The target is the signal transduction histidine kinase CheA from Allochromatium.

Target sequence: MRHLNHDVLDTLRETLGESDFFEVTNTFAQQFERQLQALRQHAECRELPECAHILHSLKGSAGNIGAQTLAEITQTFEQQIRGGDISLESMIEVLSSTINTTIDELRDSGYLGAAP

Starting antibody Fv, numbered sequentially within VH and VL: VH: QVQLKESGPGLVAPSQSLSITCTVSGFRLILYVIHWVRQPPGKGLEWLGVINFAGVTTYNSALMSRLSINRDNSKSQVFLKLNSLQTDDTAIYYCARSDIADQDLLDYWGQGTLVTVSA VL: DIQMTQSPASLSASVGETVTITCRASENIDGGVAWYQHKQGKSPQLLVYNAFFLAEGVPSRFSGSGSGTQFSLKINSLQPEDFGSYYCQHTLDLPWTFGGGTKLEIK

Predicted structure:
Amino acid sequence: MRHLNHDVLDTLRETLGESDFFEVTNTFAQQFERQLQALRQHAECRELPECAHILHSLKGSAGNIGAQTLAEITQTFEQQIRGGDISLESMIEVLSSTINTTIDELRDSGYLGAAP
Amino acid sequence: QVQLKESGPGLVAPSQSLSITCTVSGFRLILYVIHWVRQPPGKGLEWLGVINFAGVTTYNSALMSRLSINRDNSKSQVFLKLNSLQTDDTAIYYCARSDIADQDLLDYWGQGTLVTVSA
Amino acid sequence: DIQMTQSPASLSASVGETVTITCRASENIDGGVAWYQHKQGKSPQLLVYNAFFLAEGVPSRFSGSGSGTQFSLKINSLQPEDFGSYYCQHTLDLPWTFGGGTKLEIK
């Protein structure tokens, strides 16, 4: 899976144990979705400092669980906001796709627990 | 109800070690990052360090050689240890939490526990 | 380590006045500032996070502003319960640091 750093995820799984690992990974997955929703709202209102805050939080959360593509893309957009060179609509489209793919890869790799 | 409560020794001699336990209730510790902050008498707040959900620690640069933080999620406890105590380690010690989903703030703090370092 | 320089160290004002407390970061921290109120005998309380968001339950007479290296906490229409100490803190990267504090005394 090219969106994930499996070494990070496998180390967390080993360190935390299965039950705690799934609780943590599911919490981050839910966080990604909630933060994308908040980011859309602030982007629609063109509230750039609030967008940068959400991107910074997403970058840290993605890094903590090895969602490496999401971490890289959020860092890029955070820097673009600081530099004043950003298309907010394009950013939302890219982040939405990246978050959805990241969550799908987490699920498909068994990092969110068994499917229902 | 979210609560954090520090339990420490009260009075400790210089050169000894300080151990403080932060016991939490009303939330799952595994989903939170715990910070330690102290306030010496008549002085401002001093950040001491943090332990994240995975047990990774970062410490105040001036104290890192004497300081350790550990957690036990099954007991809902976080532990602060400060070695080689000096009288200027006298302070009120606080634990405070951050959500792993929003780590840029300390939303709940303990009541604090006074530790006096005196011969 | 990032240093936070807070001013003034102390401030006296009358009820109904507007006061402003400032913090300067030693390097660019974007909006990574939190503000805390600390009354003697109590735990610190979060007022503002990410430079300008009010914490739940904080009166709207409090506001935060700033970005980069310059940040402010403003208290409009000062009330008697607002006396105490105020601290800024950067939250961009670890390790965190607090400003030196501002003691607000009500005349």

All structures and binding outcomes described here are computational predictions, not measurements.

## Round 1: VL 92

Next to the starting design, the VL Leu92Val variant is predicted to bind about equally well. In CDR-L3, leucine has no stable contact, whereas valine rests against target His56 and forms a backbone hydrogen bond to it. These contacts bring no evident benefit, and the starting design remains the current lead.

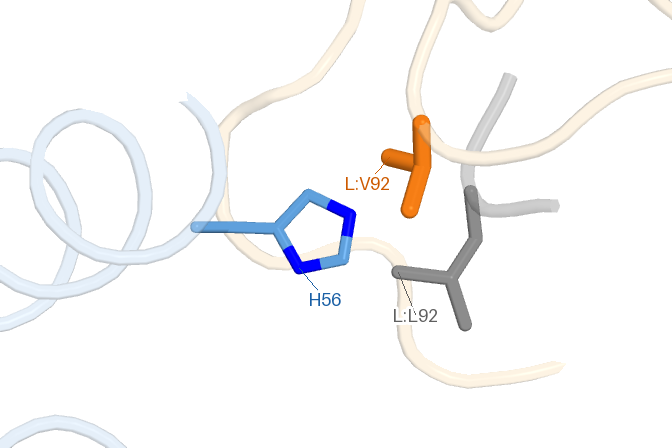
VL Leu92Val beside target His56, with the old side chain gray, the new one orange and target residues blue. Only one of the repeated predictions is pictured each time, with dashes for its possible hydrogen bonds; the text follows the consensus of the predictions, so the two can differ.

## Round 2: VH 30 and VL 28

Put simply, VH Ile30Lys + VL Asn28Gln makes predicted binding far weaker. In CDR-H1, isoleucine lies against target Asp20 and Val24; lysine leaves Val24 and forms salt bridges with Asp20 and Glu23. Neither residue at VL 28 engages the target. Exposed salt bridges may poorly repay placing a long, charged side chain beside a nonpolar patch.

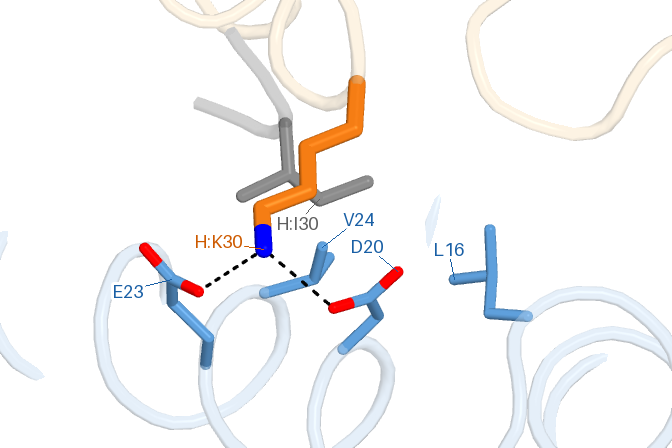
VH Ile30Lys with target Leu16, Asp20, Glu23 and Val24.

## Round 3: VH 103 and VL 50

With VH Gln103Asp + VL Asn50Arg, predicted binding rises, and the variant becomes the current lead. In CDR-L2, arginine lies against target His53, to which asparagine was hydrogen-bonded, while VH 103 stays peripheral. The pose shifts, adding a salt bridge between VH Arg28 and target Asp20 and a hydrogen bond between VH Asp104 and target His53, so the benefit may be indirect.

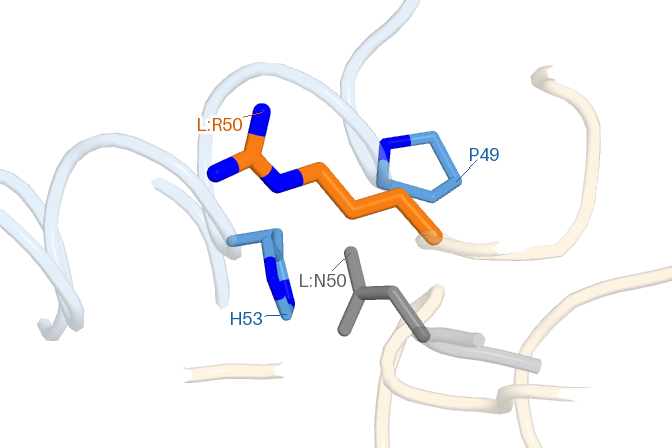
VL Asn50Arg with target Pro49 and His53.

## Round 4: VH 105 and VL 50

The VH Leu105Arg + VL Arg50Asn change is roughly neutral for predicted binding and is not kept. The restored asparagine both touches and hydrogen-bonds to target His53. VH 105 has no lasting contact either way, although VH Asp102 gains a salt bridge to target Arg34. In this combination, arginine at VL 50 appears dispensable.

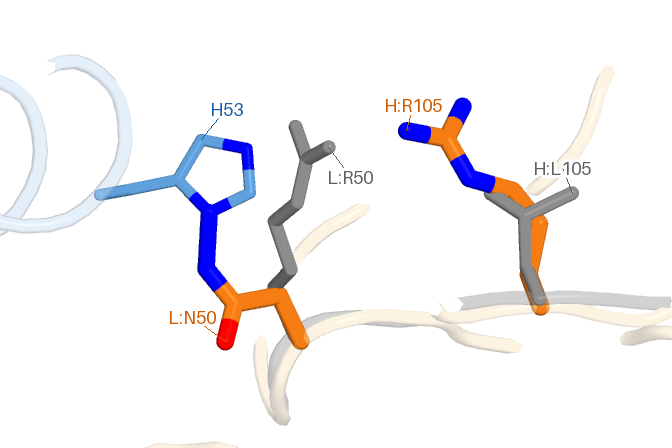
VH Leu105Arg + VL Arg50Asn near target His53, with the old binder superposed on the new pose.

## Round 5: VH 101 and 105

Compared with the current lead, VH Ala101Thr + VH Leu105Arg is predicted to bind better, and both substitutions are kept. In CDR-H3, alanine contacts only target Gln31, while the larger, branched threonine spans Thr27, Phe28 and Gln31. VH 105 still lacks a stable partner, so better filling at VH 101 is the likelier explanation, though it is not tested alone.

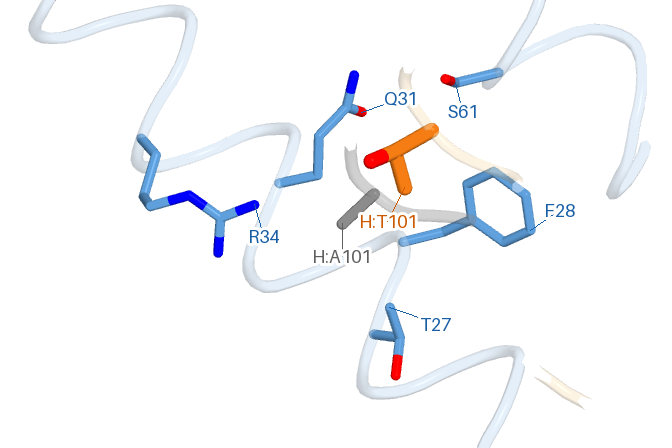
VH Ala101Thr with target Thr27, Phe28 and Gln31.

## Round 6: VH 31 and 100

VH Leu31Phe + VH Ile100Phe makes the modelled antibody hold its target far less tightly. VH Leu31 touches target Glu23, Val24 and Thr27, but phenylalanine retains only Glu23. VH Phe100 keeps target Phe28 and adds Val24, yet VH Ile30 and VH Phe53 both lose target Leu16. The rings may be too bulky together for this surface.

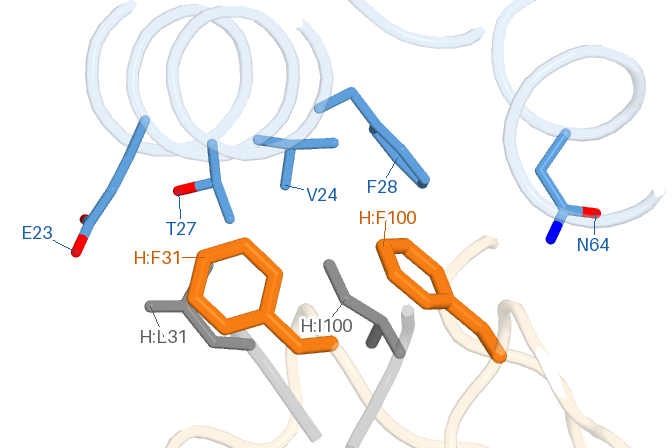
VH Leu31Phe + VH Ile100Phe with target Glu23, Val24, Thr27 and Phe28.

## Round 7: VL 31

With VL Gly31Glu, predicted binding goes up, giving a new current lead. Glycine in CDR-L1 has no stable contact, whereas glutamate joins VL Asp30 in pairing with target Arg82. This salt bridge, along with new contacts from VL Tyr49 to target His53 and VL Arg50 to target His56, apparently outweighs repulsion from target Glu78.

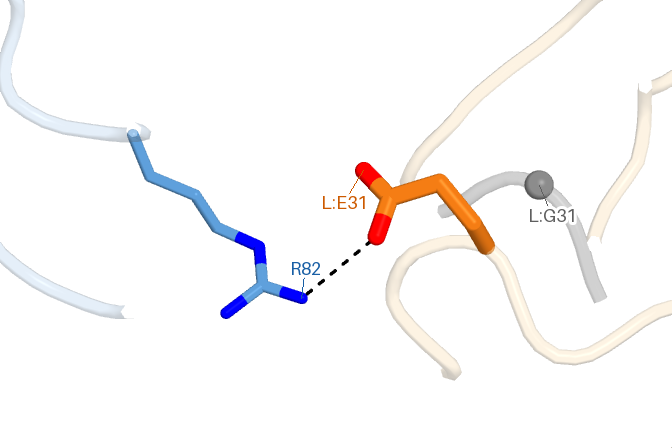
VL Gly31Glu with target Arg82.

## Round 8: VH 30 and 56

The VH Ile30Val + VH Val56Arg change has little effect on computed binding and is not retained. The shorter valine keeps target Asp20 but no longer reaches Leu16 or Val24, and VH 56 makes no stable contact before or after. A smaller nonpolar residue thus seems tolerable at VH 30.

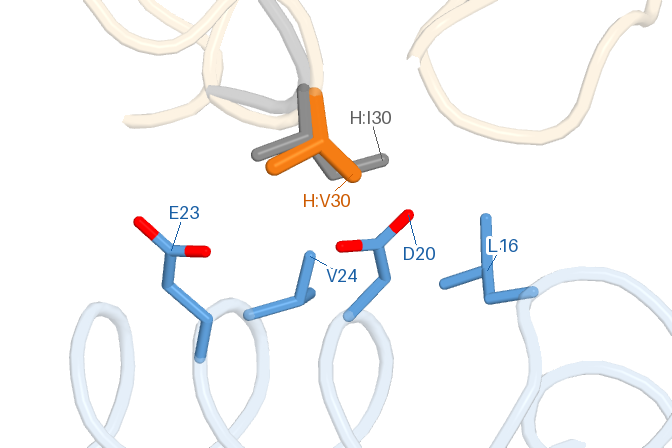
VH Ile30Val with target Leu16, Asp20, Glu23 and Val24.

## Round 9: VH 53 and 101

Next to the current lead, VH Phe53Ser + VH Thr101Ser is predicted to bind far worse. The CDR-H2 phenylalanine covers target Leu12, Leu16, Val24 and Asn64, whereas serine only grazes Leu16. VH Ser101 hydrogen-bonds to target Gln31 and touches Ser61 but gives up Phe28. Both substitutions remove hydrophobic contact, the probable cause of the loss.

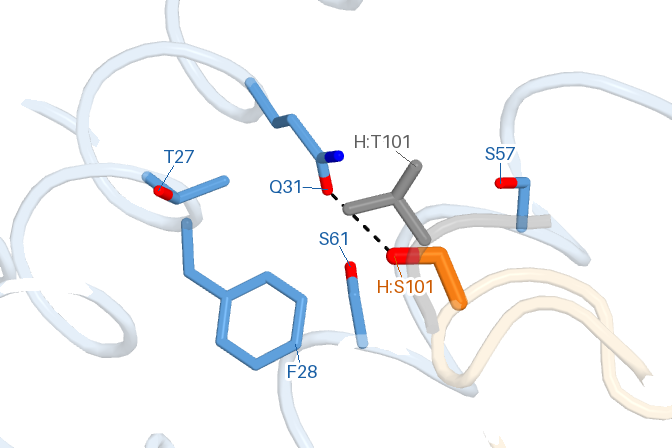
VH Thr101Ser with target Phe28, Gln31, Ser57 and Ser61.

## Round 10: VH 100 and 105

In short, VH Ile100Asn + VH Arg105Trp greatly loosens predicted binding. Polar asparagine abandons isoleucine's contact with target Phe28, while tryptophan settles on target His56, where arginine only brushed His53. The pose shifts, and VH Phe53 loses target Leu16 and Val24. New polar bonds elsewhere in CDR-H3 apparently cannot replace the nonpolar packing.

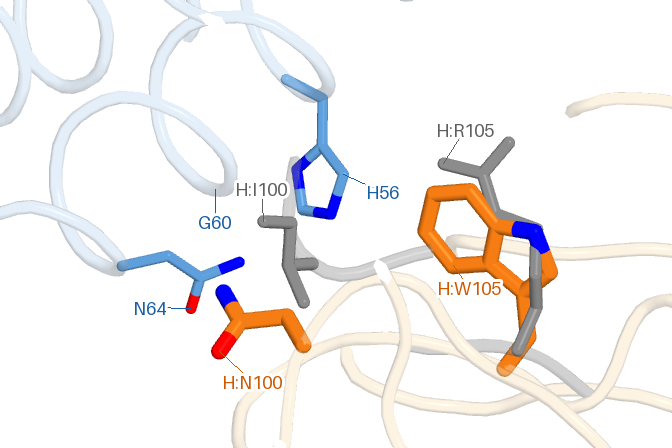
VH Ile100Asn + VH Arg105Trp near target His56, Gly60 and Asn64, with the old binder superposed on the new pose.

## Round 11: VH 101 and VL 30

With VH Thr101Val + VL Asp30Lys, predicted binding falls below the current lead's. Valine matches threonine's shape and still touches target Phe28 and Gln31, but the backbone hydrogen bond to Gln31 disappears. Lysine forfeits aspartate's salt bridge with target Arg82 and brings positive charge near target Lys59. Either substitution could contribute.

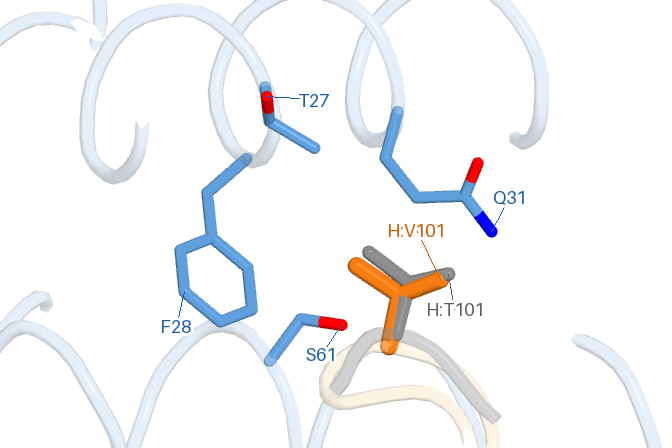
VH Thr101Val with target Thr27, Phe28, Gln31 and Ser61.

## Round 12: VH 101 and VL 30

The VH Thr101Trp + VL Asp30Trp change severely hurts predicted binding. VH Trp101 lies on target Thr27 and Gln31, losing Phe28 and the backbone hydrogen bonds to Gln31 and Ser57. VL Trp30 still touches target Arg82 but cannot form a salt bridge. Bulk seems a poor replacement for close fit and complementary charge.

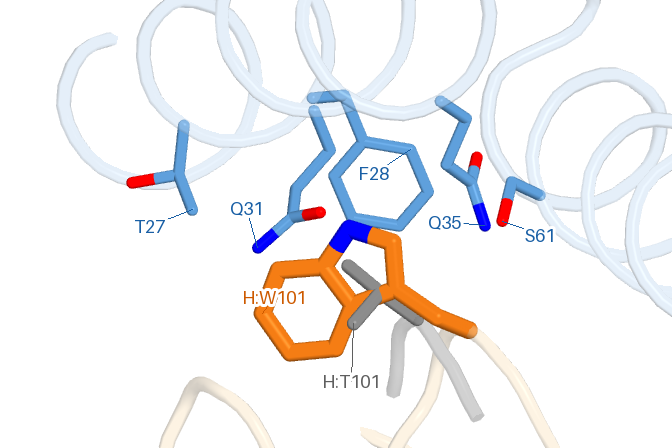
VH Thr101Trp with target Thr27, Phe28, Gln31 and Gln35.

## Round 13: VH 54 and 100

Against the current lead, VH Ala54Val + VH Ile100Lys is expected to bind far worse. Valine meets target Leu12 and Leu16, which alanine scarcely reaches, and lysine keeps target Phe28 while adding hydrogen bonds to Gln31 and Asn64. However, VH Ile30, Leu31 and Phe53 each lose a contact. That disturbance, or the cost of burying a charge, may outweigh the gains.

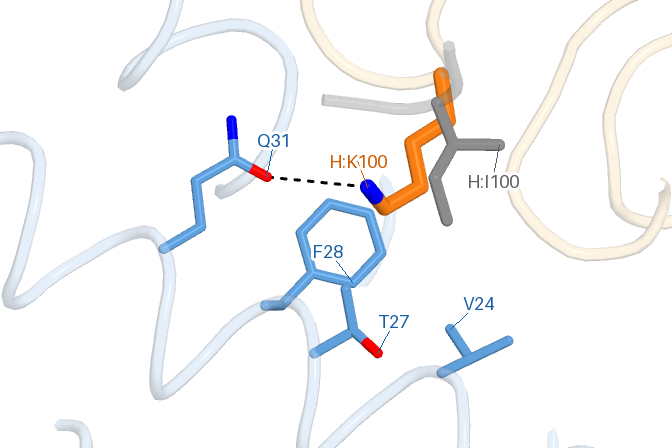
VH Ile100Lys with target Val24, Thr27, Phe28 and Gln31.

## Round 14: VH 101 and 104

VH Thr101Trp + VH Asp104Thr makes the modelled antibody stick less tightly. Tryptophan again trades target Phe28 for Thr27 and loses the backbone hydrogen bond to Gln31, though the one to Ser57 survives. Both residues at VH 104 only skim target His53 and His56, which suggests that the oversized tryptophan is the main liability.

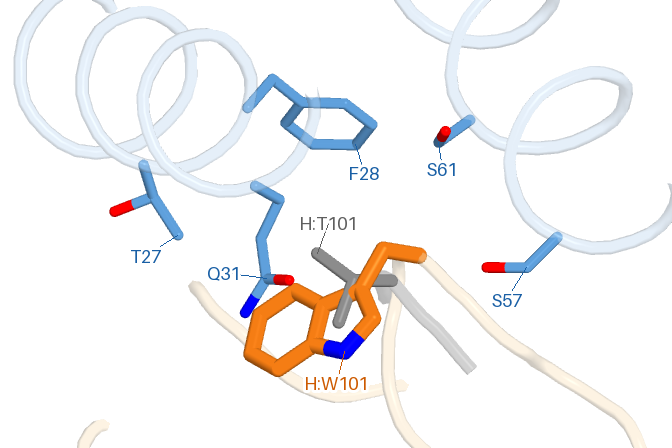
VH Thr101Trp with target Thr27, Phe28, Gln31 and Ser57.

## Round 15: VH 30 and VL 31

With VH Ile30Tyr + VL Glu31Gly, computed binding drops sharply. Tyrosine hydrogen-bonds to target Glu23 but leaves Leu16 and Val24, and neighbouring VH Arg28 loses its salt bridge to target Asp20. Glycine removes a salt bridge to target Arg82, undoing the substitution favored in round 7, so tyrosine's own share is uncertain.

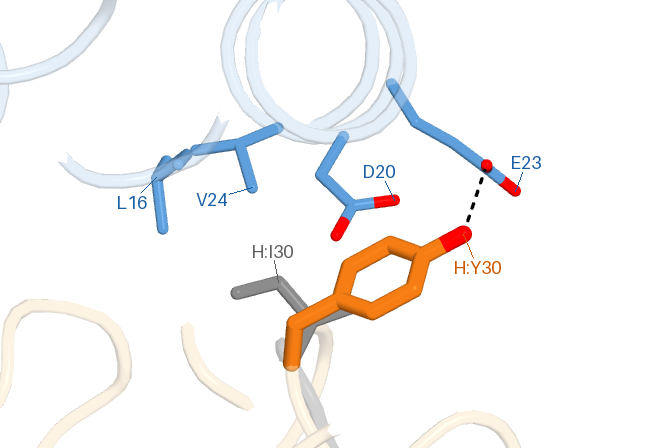
VH Ile30Tyr with target Leu16, Asp20, Glu23 and Val24.

## Round 16: VH 53

The VH Phe53His change hurts predicted binding. Histidine retains target Leu12 and Asn64 and adds a hydrogen bond to the Asn64 backbone, but loses Leu16 and Val24. Because this substitution comes alone, it gives the clearest indication that this patch prefers a hydrophobic ring to a smaller, polar one.

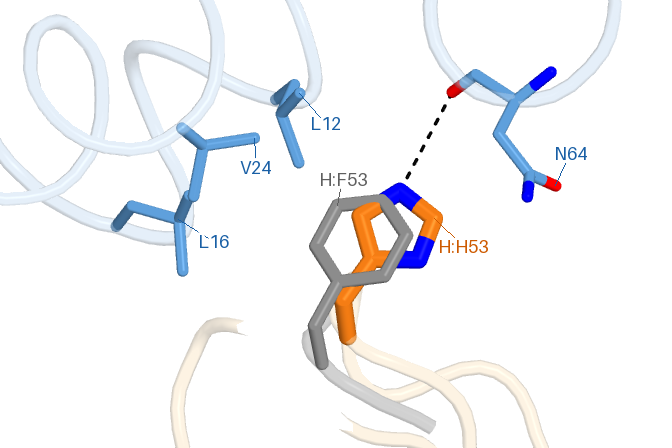
VH Phe53His with target Leu12, Leu16, Val24 and Asn64.

## Round 17: VH 101 and VL 50

Next to the current lead, VH Thr101Val + VL Arg50Asn is predicted to bind worse. Valine again lacks the backbone hydrogen bond to target Gln31. Asparagine hydrogen-bonds to target His53 but gives up arginine's hydrogen bond to His56 and salt bridge to Glu78, and VL Asp30 loses its pairing with target Arg82. Arginine's reach may matter more here than in round 4, but the two effects cannot be separated.

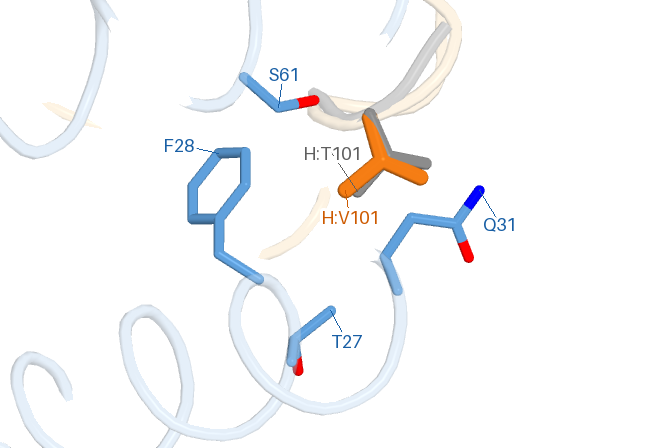
VH Thr101Val with target Thr27, Phe28, Gln31 and Ser61.

## What the predictions favor

The best design is the lead from round 7, carrying VH Ala101Thr + VH Gln103Asp + VH Leu105Arg + VL Gly31Glu + VL Asn50Arg. It is predicted to bind far better than the starting antibody, with a confidently modelled interface.

Final sequence: VH: QVQLKESGPGLVAPSQSLSITCTVSGFRLILYVIHWVRQPPGKGLEWLGVINFAGVTTYNSALMSRLSINRDNSKSQVFLKLNSLQTDDTAIYYCARSDITDDDRLDYWGQGTLVTVSA VL: DIQMTQSPASLSASVGETVTITCRASENIDEGVAWYQHKQGKSPQLLVYRAFFLAEGVPSRFSGSGSGTQFSLKINSLQPEDFGSYYCQHTLDLPWTFGGGTKLEIK

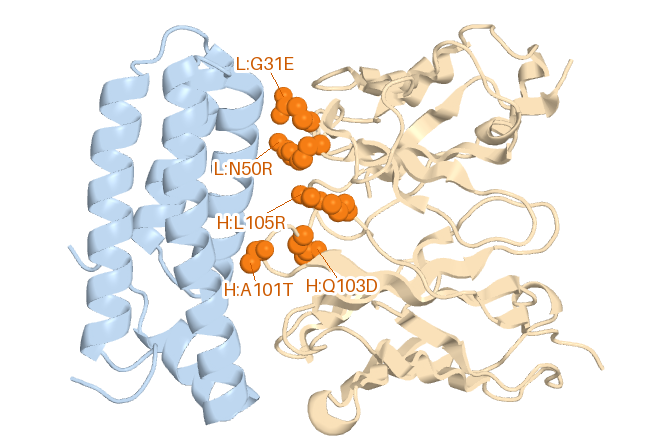
The final complex, with the target pale blue, the binder pale orange and side chains that differ from the start as orange spheres.

On VH, the predictions favor closely fitting, largely nonpolar side chains. VH Phe53 covers target Leu12, Leu16 and Val24, supported by leucine at VH 31 and isoleucine or valine at VH 30. VH Ile100 and the compact VH Thr101 meet target Phe28, the latter also making backbone hydrogen bonds to target Gln31 and Ser57.

Around this core they favor complementary charge: acidic residues at VL 30 and 31 facing target Arg82, and VH Arg28, never varied, facing target Asp20 and Glu23. VL Tyr49, Arg50 and Phe53 surround target His53, although the need for arginine is less certain.

The predictions disfavor small or polar replacements for VH Phe53. On the weaker evidence of paired substitutions, they also disfavor polar or charged residues at VH 100, lysine at VH 30, aromatic bulk at VH 30, 31, 100 or 101, serine or valine at VH 101, and removal of either acid at VL 30 and 31. Extra polar bonds repeatedly fail to compensate for a disturbed hydrophobic core.